Biochemist: The target is the archaeal large ribosomal subunit protein eL30: MDIDRGIRVAVDTGNVILGSKRTIQSLKLGKGKLVVMASNIPEDLKEDIEYYAKLSEIPVYTHEGTSVELGSVCGKPFTVGALLIQDPGDSTILEMVG

The starting nanobody, numbered sequentially along its chain, is: QVQLQESGGGLVQPGGSLRLSCAASGFTFSWYTMNWVRQAPGEGREWVSSISWSGRTTYYADSVKGRFTIARDNVKNTLYLLMDSLKSDDTAVYYCARSNVKFPNLRGRYASWGQGTQVTVSS

The two are predicted to dock like this:
């Protein structure tokens, strides 16, 4: 199983927050199991994600694709700059990356 | 870009010692769990040891526990493996590997690799 399928299964069967700002808000509360960032995430959002994820020891995976590609991986018609997996559902993504 | 360069391998007699080094660049070294992995001829890769990103927690395969010591220097961006009491079974190419996530909360999986350094233990 590849990482993209692992992300999609988490989105379809688990509890996943989509969007950079929503991800940062949840990270500030120490919530989440894994962050996935797109390769082209704006630097200010990337720095905030890394800062709050480091404080809470929440792993951060950088996806090779752009926000357009990550949105497509999630099965969404909109771009996804970052996402936060709170519950992987049926996905093995947490074992794949970390 | 991620760069990992192993060194310190060589030919050593059984019971001998070696110190492997791995110089890291192109990423924030102190944010990643680091690993040593080895591959003997005709074998798959075998995990050897891991050290957490802060350096506080170390992990060892049963086959090397008590003989090998993993360490890191987050100032010099260098990972080490001190190998004592070497056996012929330790003959392998040793690779330095970085975790595939920042700030891992577990031992982690690894994705980025160095070129490896050959360790040969023979009488």
């Amino acid at each position: 199983m590849d990482i993209d399928r692992g992300i999609r299964v988490a989105v379809d069967t688990g509890n996943v927050i989509l969007g950079s700002k929503r991800t940062i808000q949840s990270l500030k509360l120490g919530k989440g199991k894994l962050v996935v960032m797109a390769s082209n995430i704006p630097e200010d959002l990337k720095e905030d994600i890394e800062y709050y994820a480091k404080l809470s020891e929440i792993p951060v995976y950088t996806h090779e694709g752009t926000s357009v590609e990550l949105g497509s991986v999630c099965g969404k018609p909109f771009t996804v700059g970052a996402l936060l997996i709170q519950d992987p559902g049926d996905s093995t993504i947490l074992e794949m990356v970390g | 870009q991620v760069q990992l360069q192993e060194s310190g391998g060589g030919l050593v007699q059984p019971g001998g010692s070696l110190r492997l080094s791995c110089a890291a660049s192109g990423f924030t070294f102190s944010w990643y769990t680091m690993n040593w992995v080895r591959q003997a001829p005709g074998e798959g890769r075998e995990w050897v040891s891991s050290i957490s990103w802060s350096g506080r927690t170390t992990y060892y395969a049963d086959s090397v526990k008590g003989r090998f010591t993993i360490a890191r220097d987050n100032v010099k961006n260098t990972l080490y493996l001190l190998m004592d009491s070497l056996k012929s079974d330790d003959t392998a190419v040793y690779y330095c590997a970085r975790s595939n996530v920042k700030f891992p909360n577990l031992r982690g999986r690894y994705a980025s690799w160095g070129q490896g350094t050959q360790v040969t233990v023979s009488s």

Structural biologist: Every structure and binding outcome here is computed, and none is measured.

Biochemist: Binder W31 rests against target E50, while binder K102 salt-bridges to E50 and forms a backbone hydrogen bond with target V60. Do W31K and K102N together strengthen or weaken the complex?

Structural biologist: They greatly weaken the predicted complex, leaving no reliable pose. Losing both contacts with E50 may be responsible, but the two effects can't be separated.

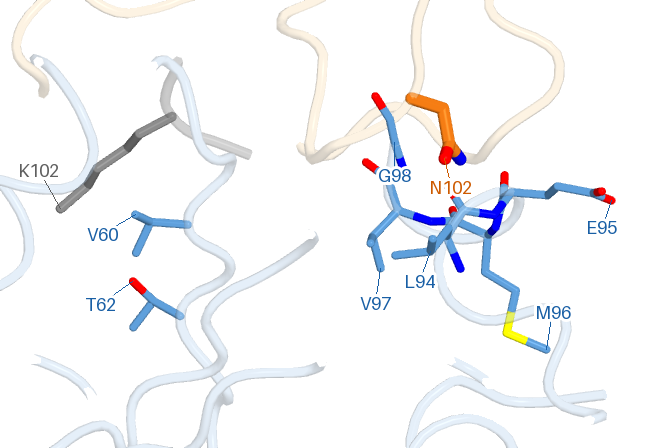
K102N overlaid on the earlier pose near target V60, T62 and L94–G98, with the old side chain gray, the new orange and target residues blue. In every panel, a dashed line is a polar contact in that particular model; some don't hold up in repeat predictions, and the text doesn't count them.

Biochemist: Binder P104, in CDR3, only grazes target P59 and G98. Does P104G improve binding, or is it a liability?

Structural biologist: It improves predicted binding, making this the current lead. Glycine grazes the same residues, and binder N105 loses contact with P59. The contacts don't explain the gain, though glycine may let the loop relax.

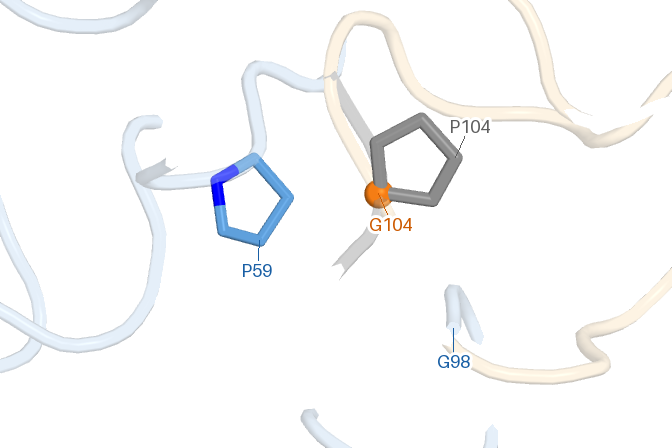
P104G beside target P59 and G98.

Biochemist: Binder F103 nestles against target E50, A53, K54 and V60. After F103D, does binding go down?

Structural biologist: Yes, predicted binding falls sharply, with no dependable pose. Aspartate probably sacrifices the ring's packing between helix and strand while bringing negative charge near E50.

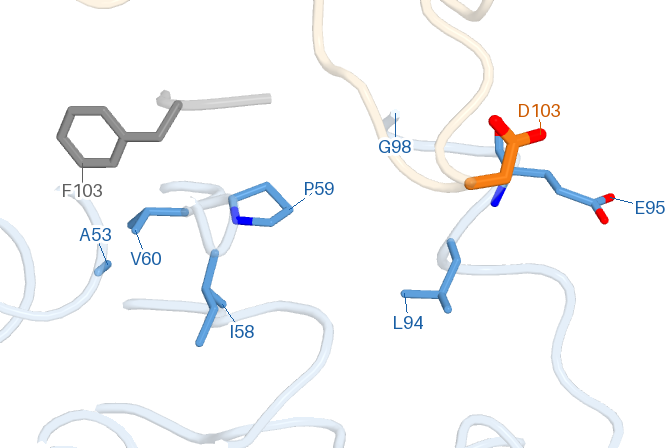
F103D overlaid on the earlier pose near target A53, I58, P59 and V60.

Biochemist: Binder W31 and F103 both touch target E50. Rate W31S with F103H: helps, hurts, or neutral?

Structural biologist: Hurts badly in the prediction, and no convincing complex emerges. Both replacements are smaller and more polar, so either may cover the target helix poorly.

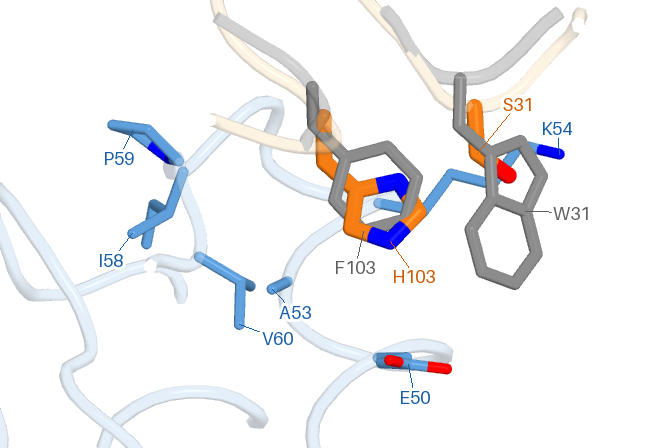
F103H and W31S with target E50, A53, K54 and V60.

Biochemist: Binder G104 just brushes target P59 and G98. Does G104Y strengthen or weaken the complex?

Structural biologist: It weakens the modelled complex severely, although tyrosine lies against both residues and hydrogen-bonds to G98's backbone. Those added contacts don't explain the loss; perhaps the bulky ring strains the loop.

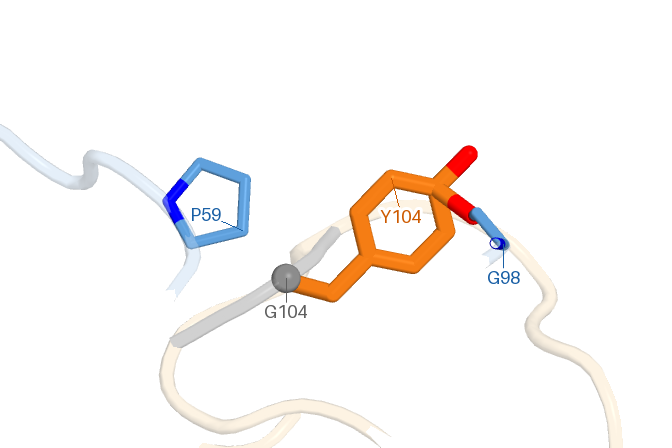
G104Y beside target P59 and G98.

Biochemist: Binder W53, in CDR2, leans on target K54 and E57, and binder V101 contacts target P59, V60, Y61, V97 and G98. Does W53S with V101T improve binding, or is it a liability?

Structural biologist: It's a major predicted liability. S53 makes no lasting contact, and T101 leaves P59 but hydrogen-bonds to G98's backbone. Binder W31 also shifts from target E50 to K54. Lost aromatic packing or a hydroxyl in a nonpolar patch could be to blame.

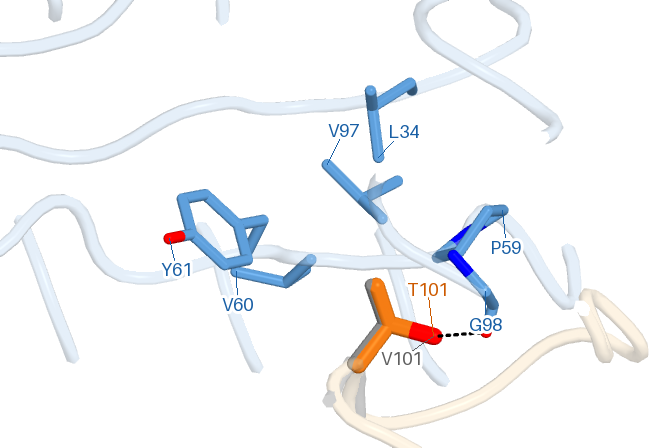
V101T among target P59, V60, Y61, V97 and G98.

Biochemist: Binder K102 pairs with target E50 and V60, but sits near the target's positive K46. Does binding drop after K102W?

Structural biologist: Yes, it's predicted to drop steeply, with no trustworthy pose. The salt bridge probably outweighs any repulsion from K46, and tryptophan may also fit poorly.

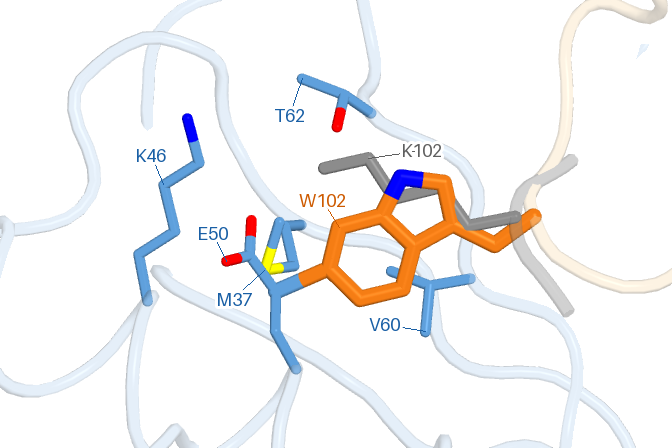
K102W near target K46, E50 and V60.

Biochemist: Binder V101 sits in the patch around target Y61 and V97. Does V101S help, hurt, or stay neutral?

Structural biologist: It hurts predicted binding heavily, and the binder's placement becomes uncertain. Serine's hydroxyl is probably costly to bury on this largely nonpolar surface.

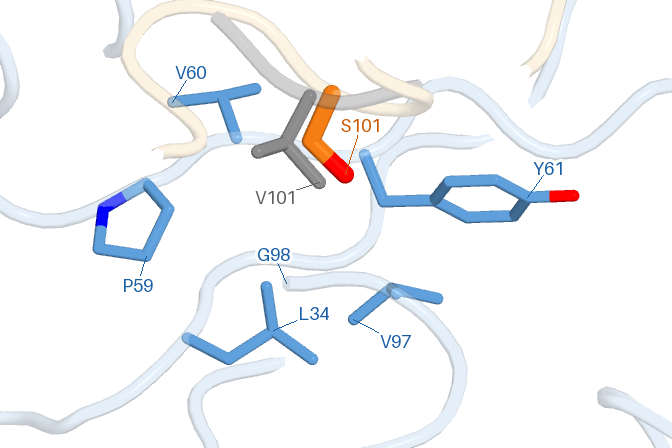
V101S overlaid on the earlier pose near target P59, Y61 and V97.

Biochemist: Binder N100 touches target V97, and binder K102 salt-bridges to target E50. Do N100R and K102F strengthen or weaken the complex?

Structural biologist: They weaken the computed complex greatly, and no reliable pose remains. That fits a need for the lysine's charge, though the longer arginine could contribute.

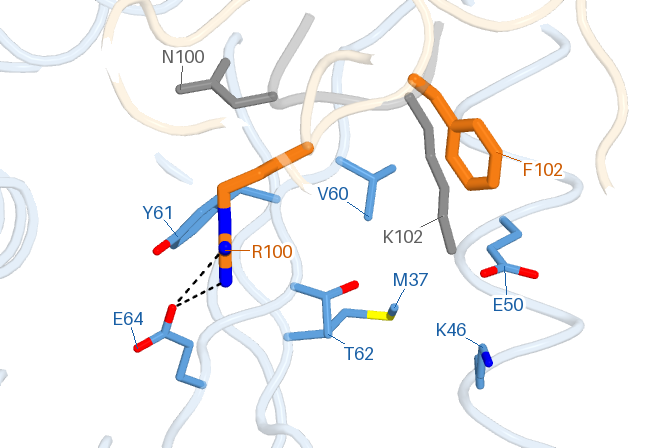
K102F and N100R with target K46, E50, V60 and Y61.

Biochemist: Binder F103's ring lies against target A53 and V60. Is F103Y an improvement or a liability?

Structural biologist: A serious predicted liability, with no credible pose. Tyrosine adds only a hydroxyl, suggesting this site has little tolerance for extra size or polarity.

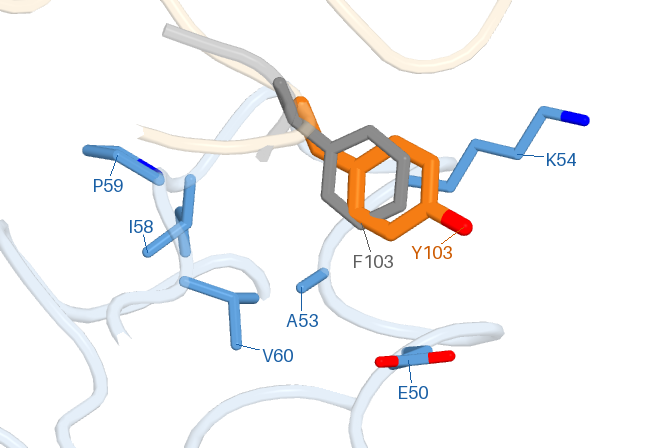
F103Y among target E50, A53, K54 and V60.

Biochemist: Binder R109 rests on target M96 and hydrogen-bonds to its backbone. Does binding go down with R109E?

Structural biologist: Yes, predicted binding goes down. Glutamate touches target I3 instead, and binder N100 loses target V97. Unlike arginine, its side chain can't donate a hydrogen bond to a backbone carbonyl, which may explain the decline.

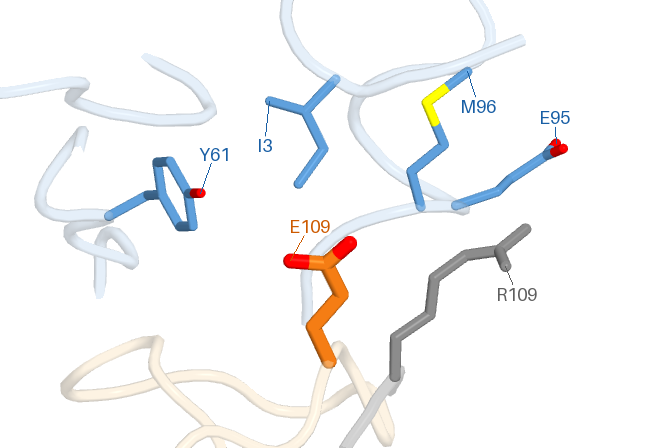
R109E near target I3, E95 and M96.

Biochemist: Binder S99 has no consistent contact with the target. Rate S99A: helps, hurts, or neutral?

Structural biologist: Helps, by the prediction, and it joins P104G in the current lead. Alanine makes no lasting contact either, and binder R109 stops packing against target M96. The contacts offer no explanation; an effect on CDR3's shape is possible.

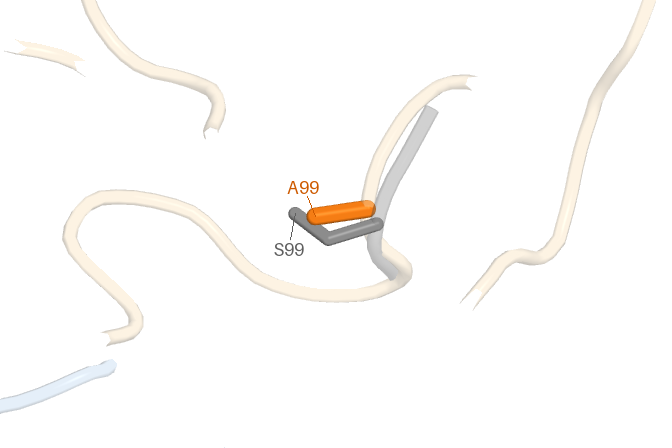
S99A, with no target residue close enough to draw.

Biochemist: Binder V101 touches target P59 through Y61, V97 and G98. Binder L106 contacts target E95 and shares a backbone hydrogen bond with G98. Do V101A and L106A strengthen or weaken the complex?

Structural biologist: They strengthen the predicted complex, and both carry forward. A101 keeps Y61 and G98, while A106 only rests on G98. Binder R109 now lies along target E95, M96 and V97, so smaller side chains may let the loop settle differently. Neither mutation can be credited alone.

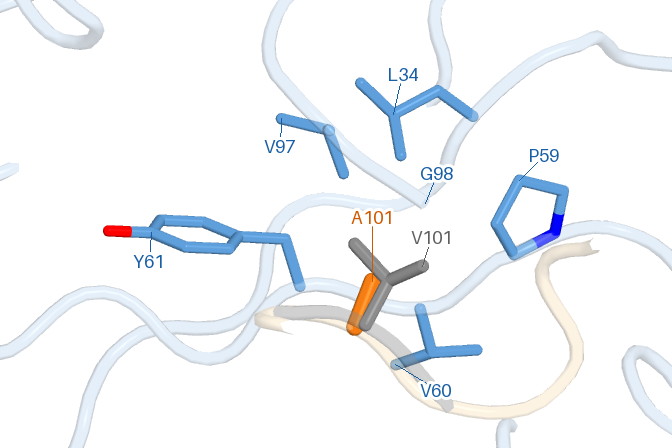
V101A among target P59, Y61, V97 and G98.

Biochemist: Binder A106 touches only target G98. Does A106N improve binding, or is it a liability?

Structural biologist: It improves modelled binding and enters the current lead. Asparagine hydrogen-bonds to the backbones of target L94 and V97, probably satisfying exposed polar groups where the helix ends.

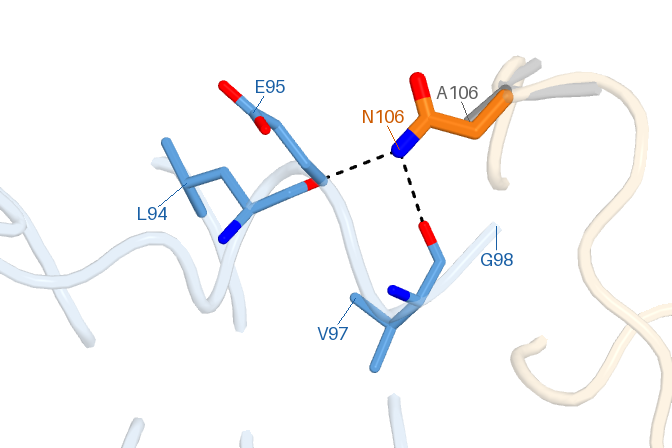
A106N beside target L94, E95, V97 and G98.

Biochemist: Binder R56, in CDR2, salt-bridges to target E57. After R56S, does binding fall?

Structural biologist: No, predicted binding stays about level, and the current lead keeps arginine. Serine loses the bridge, while binder K102 regains packing against target V60. The bridge apparently contributes little.

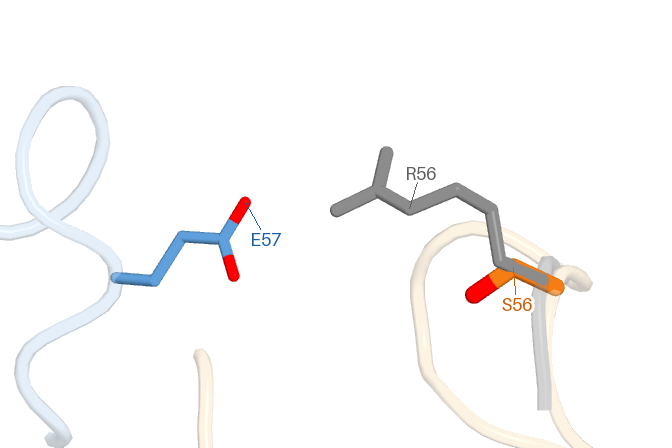
R56S near target E57.

Biochemist: Binder F103 still contacts target E50, A53, K54 and V60. Is F103N helpful, harmful, or neutral?

Structural biologist: Very harmful in the prediction, with no dependable pose. Asparagine is uncharged, so losing the nonpolar ring seems damaging even without charge repulsion.

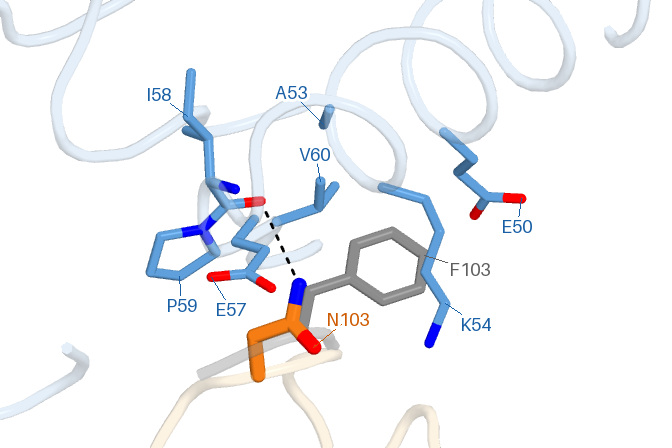
F103N among target E50, A53, K54 and V60.

Biochemist: Binder N100 now hydrogen-bonds to the backbones of target M96 and G98, while binder F103 lies between target helix and strand. Do N100D and F103H strengthen or weaken the complex?

Structural biologist: They weaken the predicted complex drastically, leaving its arrangement uncertain. Aspartate lacks the amide's hydrogen-bond donor, and histidine makes the ring polar; either could be responsible.

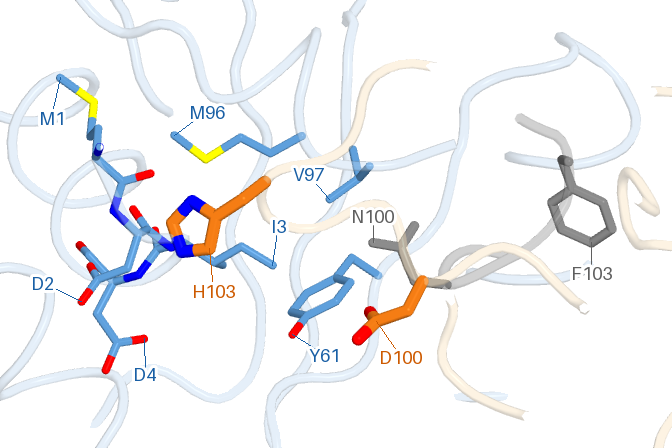
F103H and N100D overlaid on the earlier pose near target I3, Y61, M96 and V97.

Biochemist: Which variant ranks best overall?

Structural biologist: The one carrying S99A, V101A, P104G and L106N relative to the start. It has a confidently modelled interface and is predicted to bind far better: QVQLQESGGGLVQPGGSLRLSCAASGFTFSWYTMNWVRQAPGEGREWVSSISWSGRTTYYADSVKGRFTIARDNVKNTLYLLMDSLKSDDTAVYYCARANAKFGNNRGRYASWGQGTQVTVSS

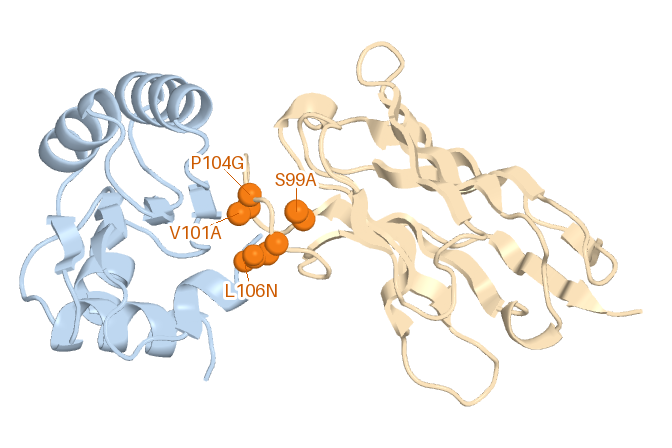
The whole final complex, target pale blue and binder pale orange, with side chains that differ from the start as orange spheres.

Biochemist: What does this target want from a binder?

Structural biologist: The predictions favor an interface carried by CDR3. Binder position 103 needs phenylalanine between the target's helix and strand, and 102 favors lysine, bridging to target E50 while its backbone pairs with target V60. Position 101 suits a small nonpolar side chain against target Y61. Hydrogen-bond donors at binder N100, N106 and R109 engage the backbone of target L94–G98, and binder 99 and 104 do best as alanine and glycine. Binder W31 and W53 cover the helix around target K54, though no variant isolates their contributions.

The predictions argue against polar replacements at binder 103, even tyrosine, and against serine at 101, an aromatic ring at 102 or 104, and negative charge at 109.